The target is a SnoaL-like domain-containing protein from Sphingomonadaceae, and the sequence shown may be one domain of a longer chain.

Target sequence: MTVSGLTDREQIYDLKVRYGRAVDTYDTDLMRSCFTEGATWRYDPIGGEGQLMRGWDEFSIFWAQMQEPMQCTHQFTNFTFDIQGDDAAYSCLLLAQHWPRDADFAGGKVPLFTVGGRYDSRARRTKSGWRIYEHRETTLWECGEAGAIWGQSG

Starting binder sequence: GMTMELFKKVIPVILEFKKIHKEFEAEGKPAGDFAEVVLAKLVEFRKENGLSKSIFQRIQRVTVKVFKGDGNKESAKALKKRFDEYNKENPNA

Computed backbone of the complex, before any changes:
């Protein structure tokens, strides 16, 4: 039986969209709603492995650090799903743009930092709906002015 | 600016603050005392890593955001108050 007439695939897609909105609006409650209590997060840099973060206690610190200097948009495409009952693996591509929170677009030059990446993640069905329990983002390429964003005085 | 290397170093520091916070709550210690301990540890972290004033103050704000996001409003308020006082007392530090 599907929730609101949506298939499991559609529900997991909506879950990922909710994650994207949480990132783009810096909504901590919405972000938290996307994950199981004991979820893991990992963000792999180009050619390497990122630190594994276990549970909200660890991730919330990373999350707070990322919010500080910037605004962003996250676009997800090219989804694949492997759904086995109450467990699912999914992947998608990421195109993410970042710019300084205090950017002046009227001035004509906004430093941008772009990430092209891939998510390889796992979700499970809970009483409250599908939730991510293993969140992995791999950066495949990046370009632009990371220093202009993360080097800002707050 | 803050580098990825520094991001990695900040995580265990703030995790320690969360442990200390749980201990202080369990013992009924006031939020002001917790804020004093955190500030002392952040000052040491800054010294150990040669952090600029702007990076140090950014880490202060991150710390406040973490506790606020966890629903620890009184502790977040105490931290912010103590950090603001420190910054006023040490404008050129």
């Amino acid at each position: 039986m599907t929730v609101s007439g949506l298939t499991d695939r559609e529900q997991i897609y909506d879950l990922k969209v909710r994650y994207g909105r949480a990132v783009d609006t810096y909504d901590t409650d919405l972000m938290r709603s996307c994950f199981t209590e004991g979820a893991t997060w990992r963000y792999d840099p180009i050619g390497g492995e990122g630190q594994l973060m276990r549970g909200w206690d660890e991730f919330s610190i990373f999350w707070a650090q990322m919010q500080e200097p910037m605004q962003c948009t996250h676009q997800f495409t090219n989804f694949t799903f492997d759904i086995q009952g109450d467990d699912a693996a999914y992947s998608c591509l990421l195109l993410a743009q970042h710019w300084p929170r205090d950017a002046d677009f009227a001035g004509g030059k906004v430093p941008l930092f772009t990430v092209g990446g891939r998510y390889d993640s796992r979700a499970r069905r809970t009483k409250s709906g599908w939730r991510i329990y293993e969140h992995r983002e791999t950066t495949l390429w990046e370009c632009g002015e990371a220093g202009a964003i993360w080097g800002q005085s707050g | 600016g803050m580098t990825m290397e520094l991001f990695k170093k900040v995580i265990p520091v703030i995790l320690e603050f969360k442990k200390i916070h749980k201990e202080f709550e369990a013992e009924g210690k006031p939020a002001g005392d917790f804020a004093e301990v955190v500030l002392a540890k952040l000052v040491e972290f800054r010294k150990e890593n040669g952090l600029s004033k702007s990076i140090f103050q950014r880490i202060q704000r991150v710390t406040v955001k973490v506790f606020k996001g966890d629903g620890n409003k009184e502790s977040a308020k105490a931290l912010k108050k103590r950090f603001d006082e420190y910054n006023k007392e040490n404008p050129n530090a």

The site centres on a helical stretch of the target from W56 to E68, where nonpolar I61 and A64 and polar Q65 lie between acidic D57 and E68. The starting binder meets it with helices 1 and 3. All structures and binding effects described here are computed predictions, not experimental findings. Each design adds substitutions to the incumbent, the best binder so far, and is compared with it.

Design 1 makes R58H in binder helix 3, where the arginine lies against target E68 and hydrogen-bonds to the backbone of W150. It is predicted to bind better and becomes the incumbent. H58 keeps the E68 contact without the W150 bond, while binder F7 and K8 reach target M53 and Q51, respectively. The shorter side chain may let helix 1 settle more favorably.

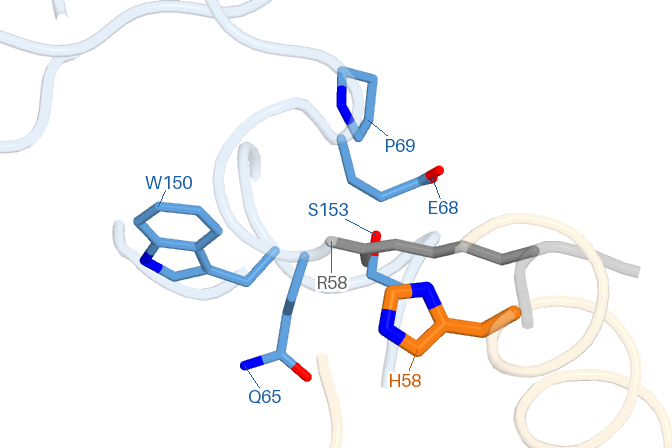
Binder R58H near target Q65, E68 and W150, with the old side chain gray, the new one orange and target residues blue. Here and below, any dashes link polar atoms that lie close in one sampled model; the text follows the consensus of the predictions, so the two can differ.

Design 2 combines N49L in helix 2, which has no lasting contact with the target, and G69D in helix 3, where the glycine only grazes target T28. Predicted binding improves, and both substitutions are carried forward. L49 stays clear of the target, whereas D69 rests against T28 and hydrogen-bonds to it. The binder repositions, with F7 leaving target M53 and I61 and gaining M66 and a backbone hydrogen bond to Q65. The T28 bond is a plausible cause, although neither substitution is tested alone.

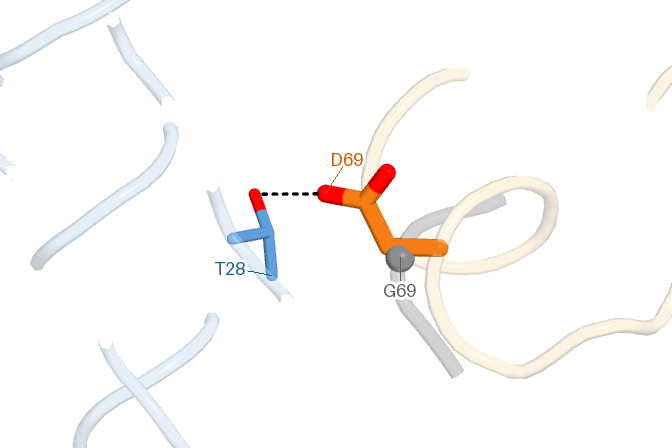
Binder G69D beside target T28.

In design 3, K8L replaces a helix 1 lysine that touches target Q51. The result is predicted to bind worse. Leucine still touches Q51, but the bond from binder D69 to T28 disappears, as do H58's contacts with target Q65 and P69. A polar side chain may suit this polar neighbor better.

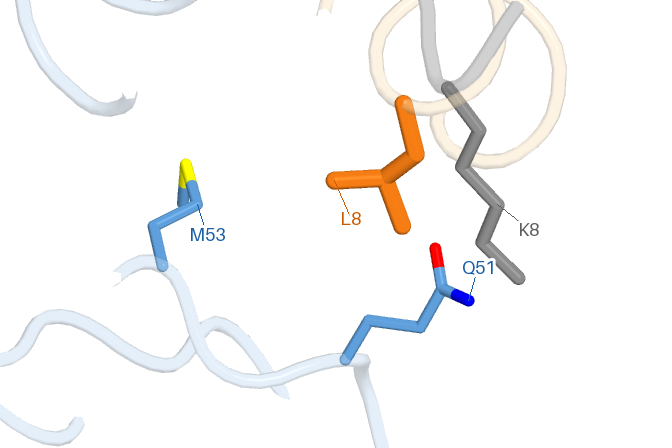
Binder K8L with target Q51 and M53.

Design 4 introduces V10R in helix 1, where the valine sits against target Q65. Predicted binding is worse, even though arginine keeps that contact and adds a hydrogen bond to Q65. The bond may not repay the cost of desolvating and ordering a long, charged side chain.

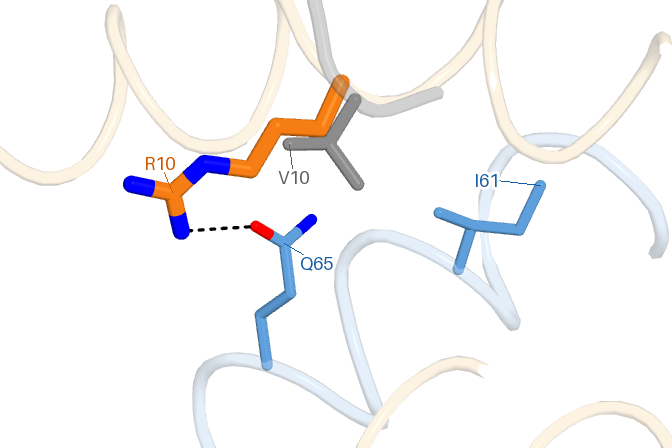
Binder V10R with target I61 and Q65.

Design 5 carries F7I in helix 1. The phenylalanine contacts target F62, Q65, M66 and W150, and its backbone hydrogen-bonds to Q65. This design is predicted to bind better and takes over as the incumbent. I7 gives up M66 and W150 but retains F62 and both Q65 interactions, while binder I11 trades M53 for F62 and binder V62 reaches E68. A smaller hydrophobic residue seems to let its neighbors fit more closely.

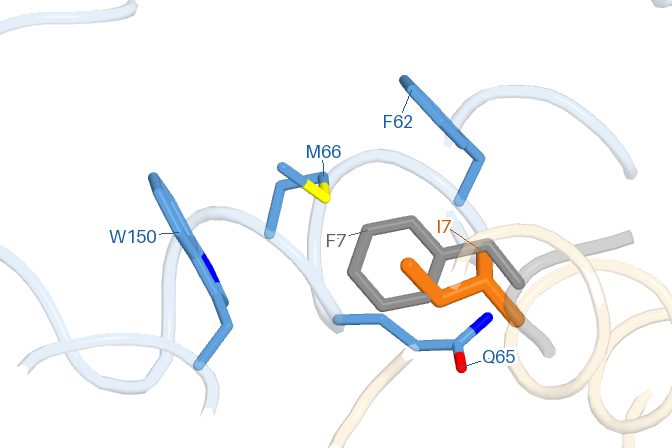
Binder F7I among target F62, Q65, M66 and W150.

Design 6 applies D69T to the aspartate bonded to target T28. Binding is predicted to be far worse. Threonine touches T28 without a hydrogen bond, and the backbone bond joining binder M2 to target W150 is also lost. Aspartate's reach and carboxylate probably help hold the binder in place.

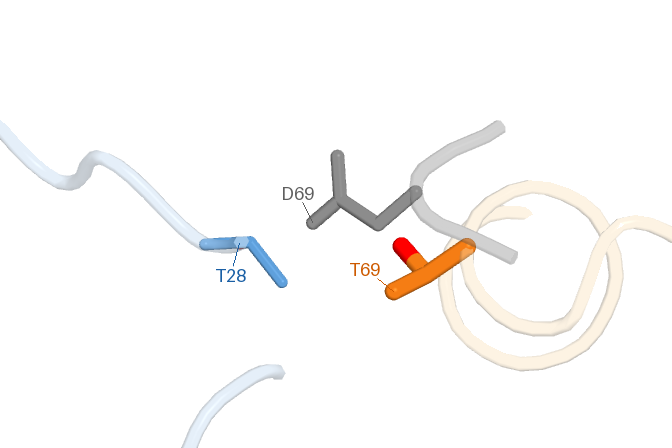
Binder D69T beside target T28.

In design 7, D70P replaces a helix 3 aspartate that lies near the like-charged target D57. It is predicted to bind far worse. Proline forms no persistent target contact, and binder I11, V62 and K65 lose target F62, E68 and Y26, respectively. Proline lacks a backbone NH and probably distorts the helix, outweighing any relief of repulsion.

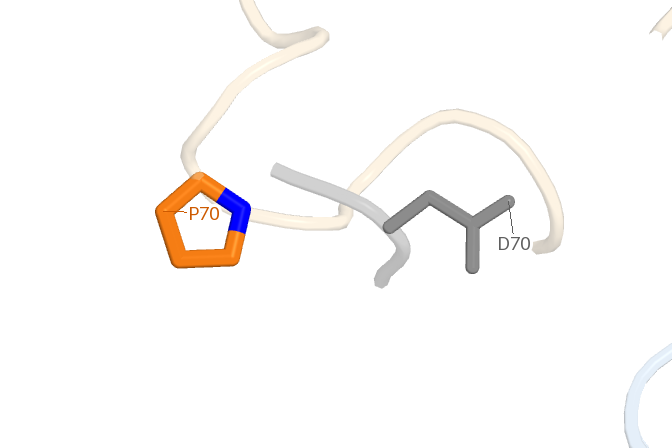
Binder D70P, with the old binder laid onto the new pose and no target residue close enough to draw.

Design 8 pairs R61K and V62I in helix 3. The arginine forms a salt bridge with target E68, and the valine touches A64, Q65 and E68. The prediction is for far worse binding. K61 disengages from the target despite keeping the charge, and I62 retains only Q65. Lysine may lack the geometry for the bridge, or isoleucine may be too bulky; the two effects cannot be separated.

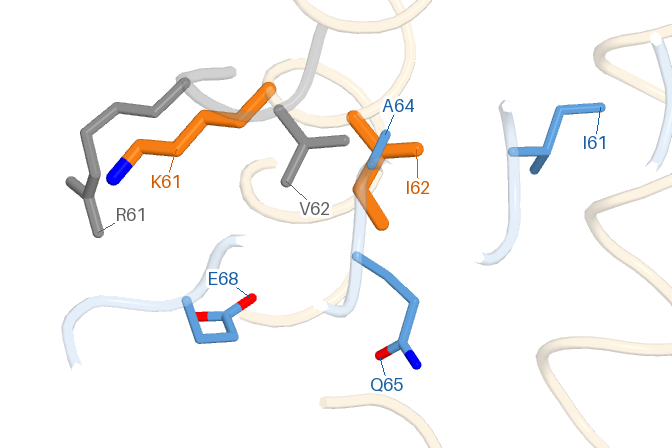
Binder R61K and V62I with target I61, A64, Q65 and E68.

Design 9 makes D70N, again at the aspartate near target D57. It is predicted to bind about as well as the incumbent, which is retained. Asparagine removes the charge and makes no stable target contact. The repulsion thus appears to cost little, which supports a backbone explanation for the proline result.

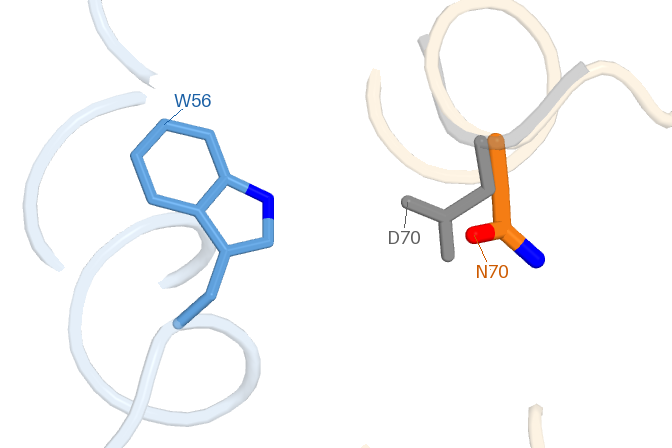
Binder D70N near target W56.

Design 10 joins G1N, at the binder's N-terminus, with V10Q. The glycine brushes target W150, G151 and Q152, and the valine lies against Q65. Together they are predicted to bind worse. N1 only skims S153, Q10 exchanges packing against Q65 for a hydrogen bond, and binder I11 loses E58 and F62. As with V10R, a polar residue may be a poor substitute for valine, though G1N could contribute.

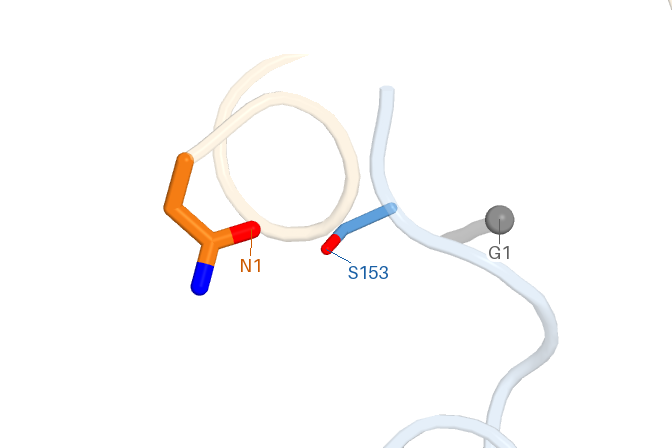
Binder G1N near target S153, with the old binder laid onto the new pose.

Design 11 introduces D69Y in place of the aspartate bonded to target T28. Predicted binding worsens. Tyrosine touches T28, W63 and A64 and hydrogen-bonds to Q67 instead of T28. The binder moves, losing the backbone bonds from M2 to target W150 and from I7 to Q65, so the ring's extra contacts apparently come at the expense of fit elsewhere.

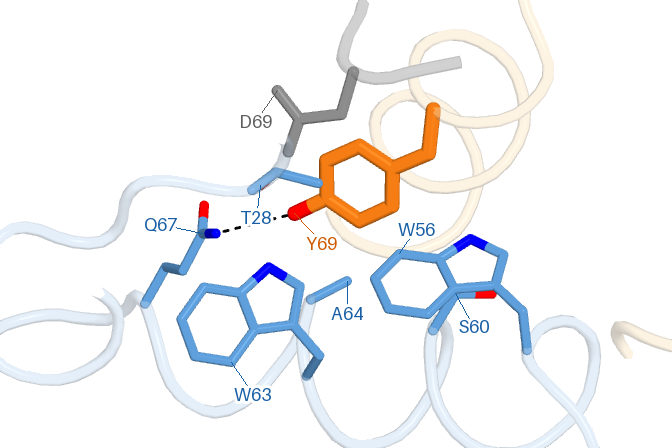
Binder D69Y with target T28, W63, A64 and Q67.

Design 12 makes D69F at the same T28-bonded position. It too is predicted to bind worse. Phenylalanine covers T28, W63 and A64 without hydrogen bonding, and the binder again moves and loses those backbone bonds. The similarity implicates the ring's bulk and the missing T28 bond, rather than tyrosine's hydroxyl.

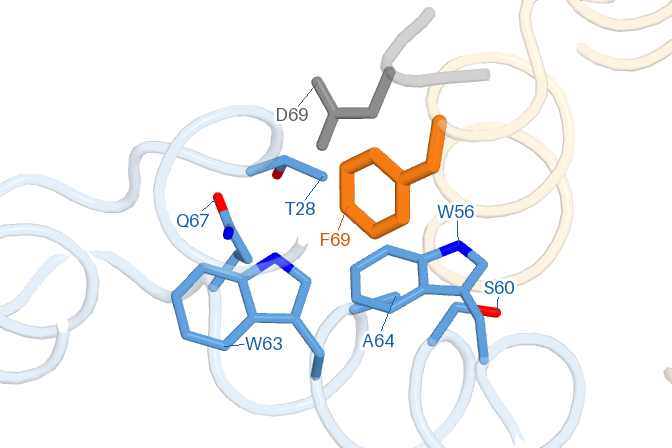
Binder D69F with target T28, W63 and A64.

Design 13 combines K8F and I11F in helix 1, where the lysine touches target Q51 and the isoleucine contacts E58, I61 and F62. The pair is predicted to bind far worse. F8 reaches F62, while F11 loses it and gains Q51 and M53. Binder M2 and L15 give up the W150 backbone bond and the D57 contact, respectively. The rings may crowd this face, but neither can be blamed alone.

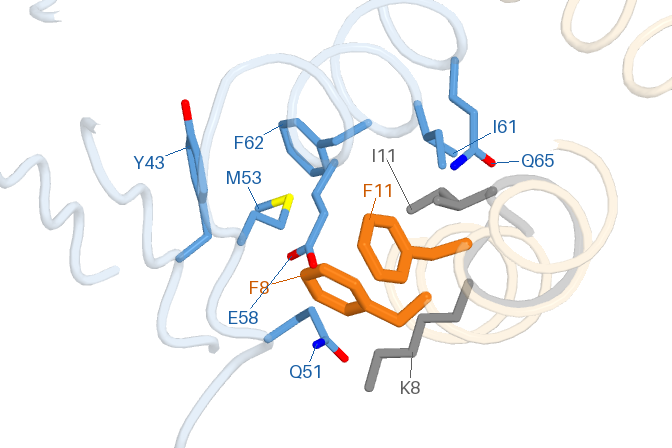
Binder K8F and I11F with target Q51, M53, E58, I61 and F62.

In design 14, L15F replaces a helix 1 leucine lying against target D57 and I61. Binding is predicted to be worse. The ring contacts D57 and E58 but not I61, probably an unfavorable exchange of a hydrophobic partner for an acidic one.

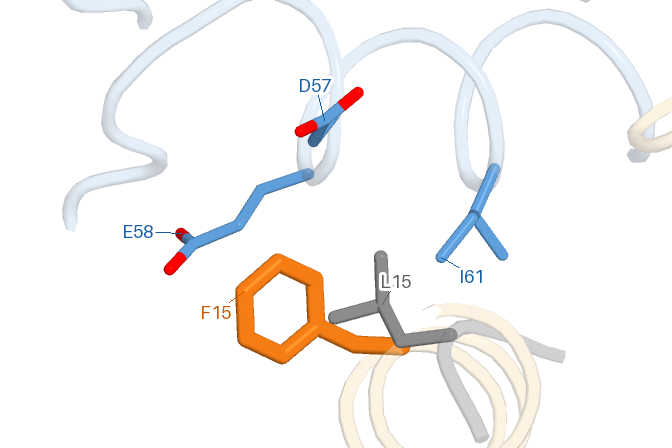
Binder L15F with target D57, E58 and I61.

Design 15 makes I11L and D69N, changing the residue against target E58, I61 and F62 and the one bonded to T28. Although both are conservative, predicted binding is far worse. L11 loses F62, and N69 preserves the T28 bond, yet the binder is displaced and loses the backbone bonds of M2 and I7. Isoleucine's shape, aspartate's charge or both may matter.

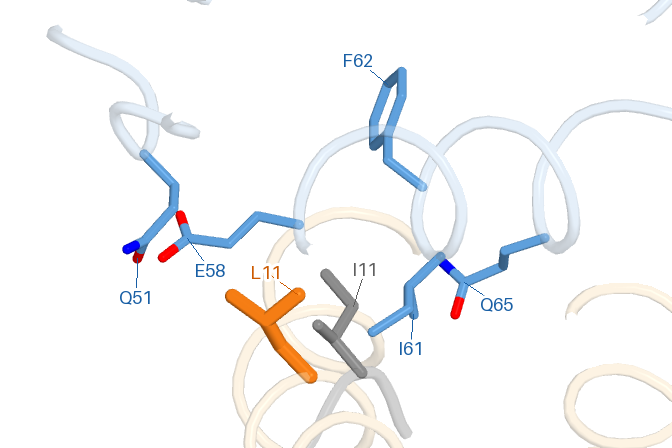
Binder I11L with target E58, I61 and F62.

Design 16 carries I14Q in helix 1, where the isoleucine rests against target I61. It is predicted to bind far worse. Glutamine still touches I61, but binder I7 loses its Q65 backbone bond and I11 loses F62. Placing an amide against a nonpolar side chain likely weakens the hydrophobic centre of the interface.

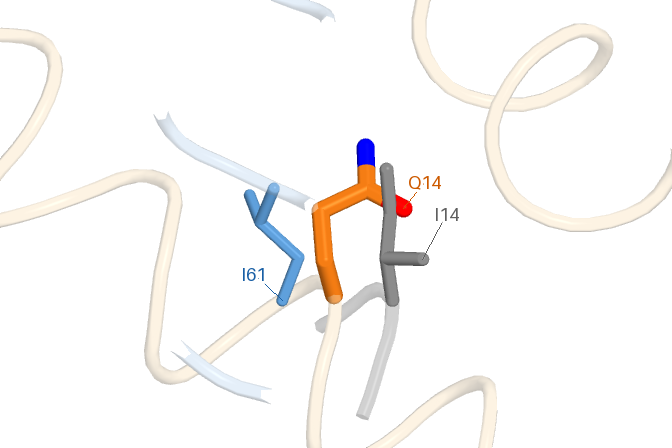
Binder I14Q beside target I61.

Design 17 pairs I7K with H58Y. The isoleucine contacts target F62 and Q65, while the histidine touches Q65 and E68 and, in the incumbent, hydrogen-bonds to E68. Worse binding is predicted. K7 trades F62 for M66, and Y58 reaches P69 and bonds to the Q65 backbone instead of E68. Losing either the hydrophobic contact or the E68 bond could be responsible.

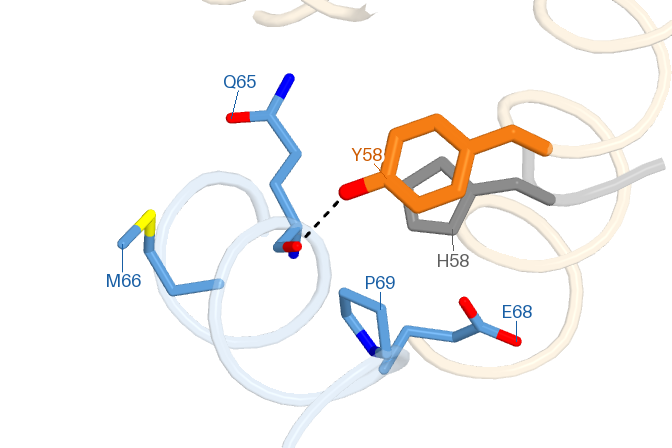
Binder H58Y with target Q65, E68 and P69.

The best binder overall is design 5, which carries F7I, N49L, R58H and G69D. It is predicted to bind far better than the starting binder, and its interface is modelled with confidence.

Final binder sequence: GMTMELIKKVIPVILEFKKIHKEFEAEGKPAGDFAEVVLAKLVEFRKELGLSKSIFQHIQRVTVKVFKDDGNKESAKALKKRFDEYNKENPNA

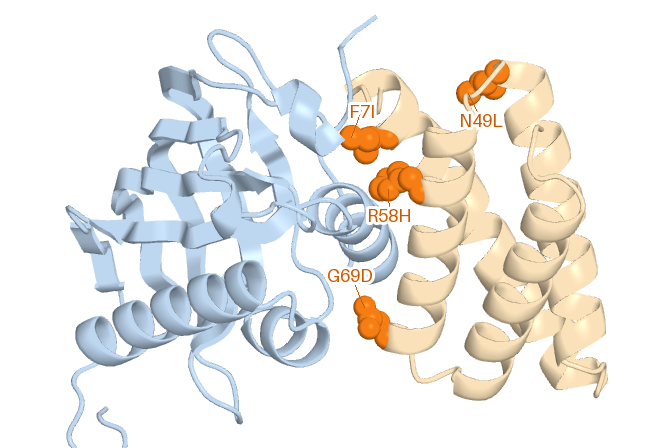
The final complex, with the target pale blue, the binder pale orange and side chains that differ from the start as orange spheres.

For this target, the predictions favor aliphatic side chains over the patch formed by I61, F62, A64 and Q65, supplied by binder I7, V10, I11, I14, L15, V62 and V66. Around it they favor polar partners: binder H58 and R61 for target E68, D69 for T28 and K8 for Q51. Binder K18 forms a salt bridge with D57, though it is never substituted. Backbone bonds from binder M2 to W150 and from I7 to Q65 are often lost in the weaker predicted binders. Position 70 tolerates aspartate or asparagine.

The predictions disfavor proline at binder position 70, polar residues at 10 and 14, and aromatic rings at 7, 15 and 69, or at 8 and 11 together. Extra hydrogen bonds alone are a poor guide, since one from binder K18 to target S60 appears in many designs predicted to bind worse.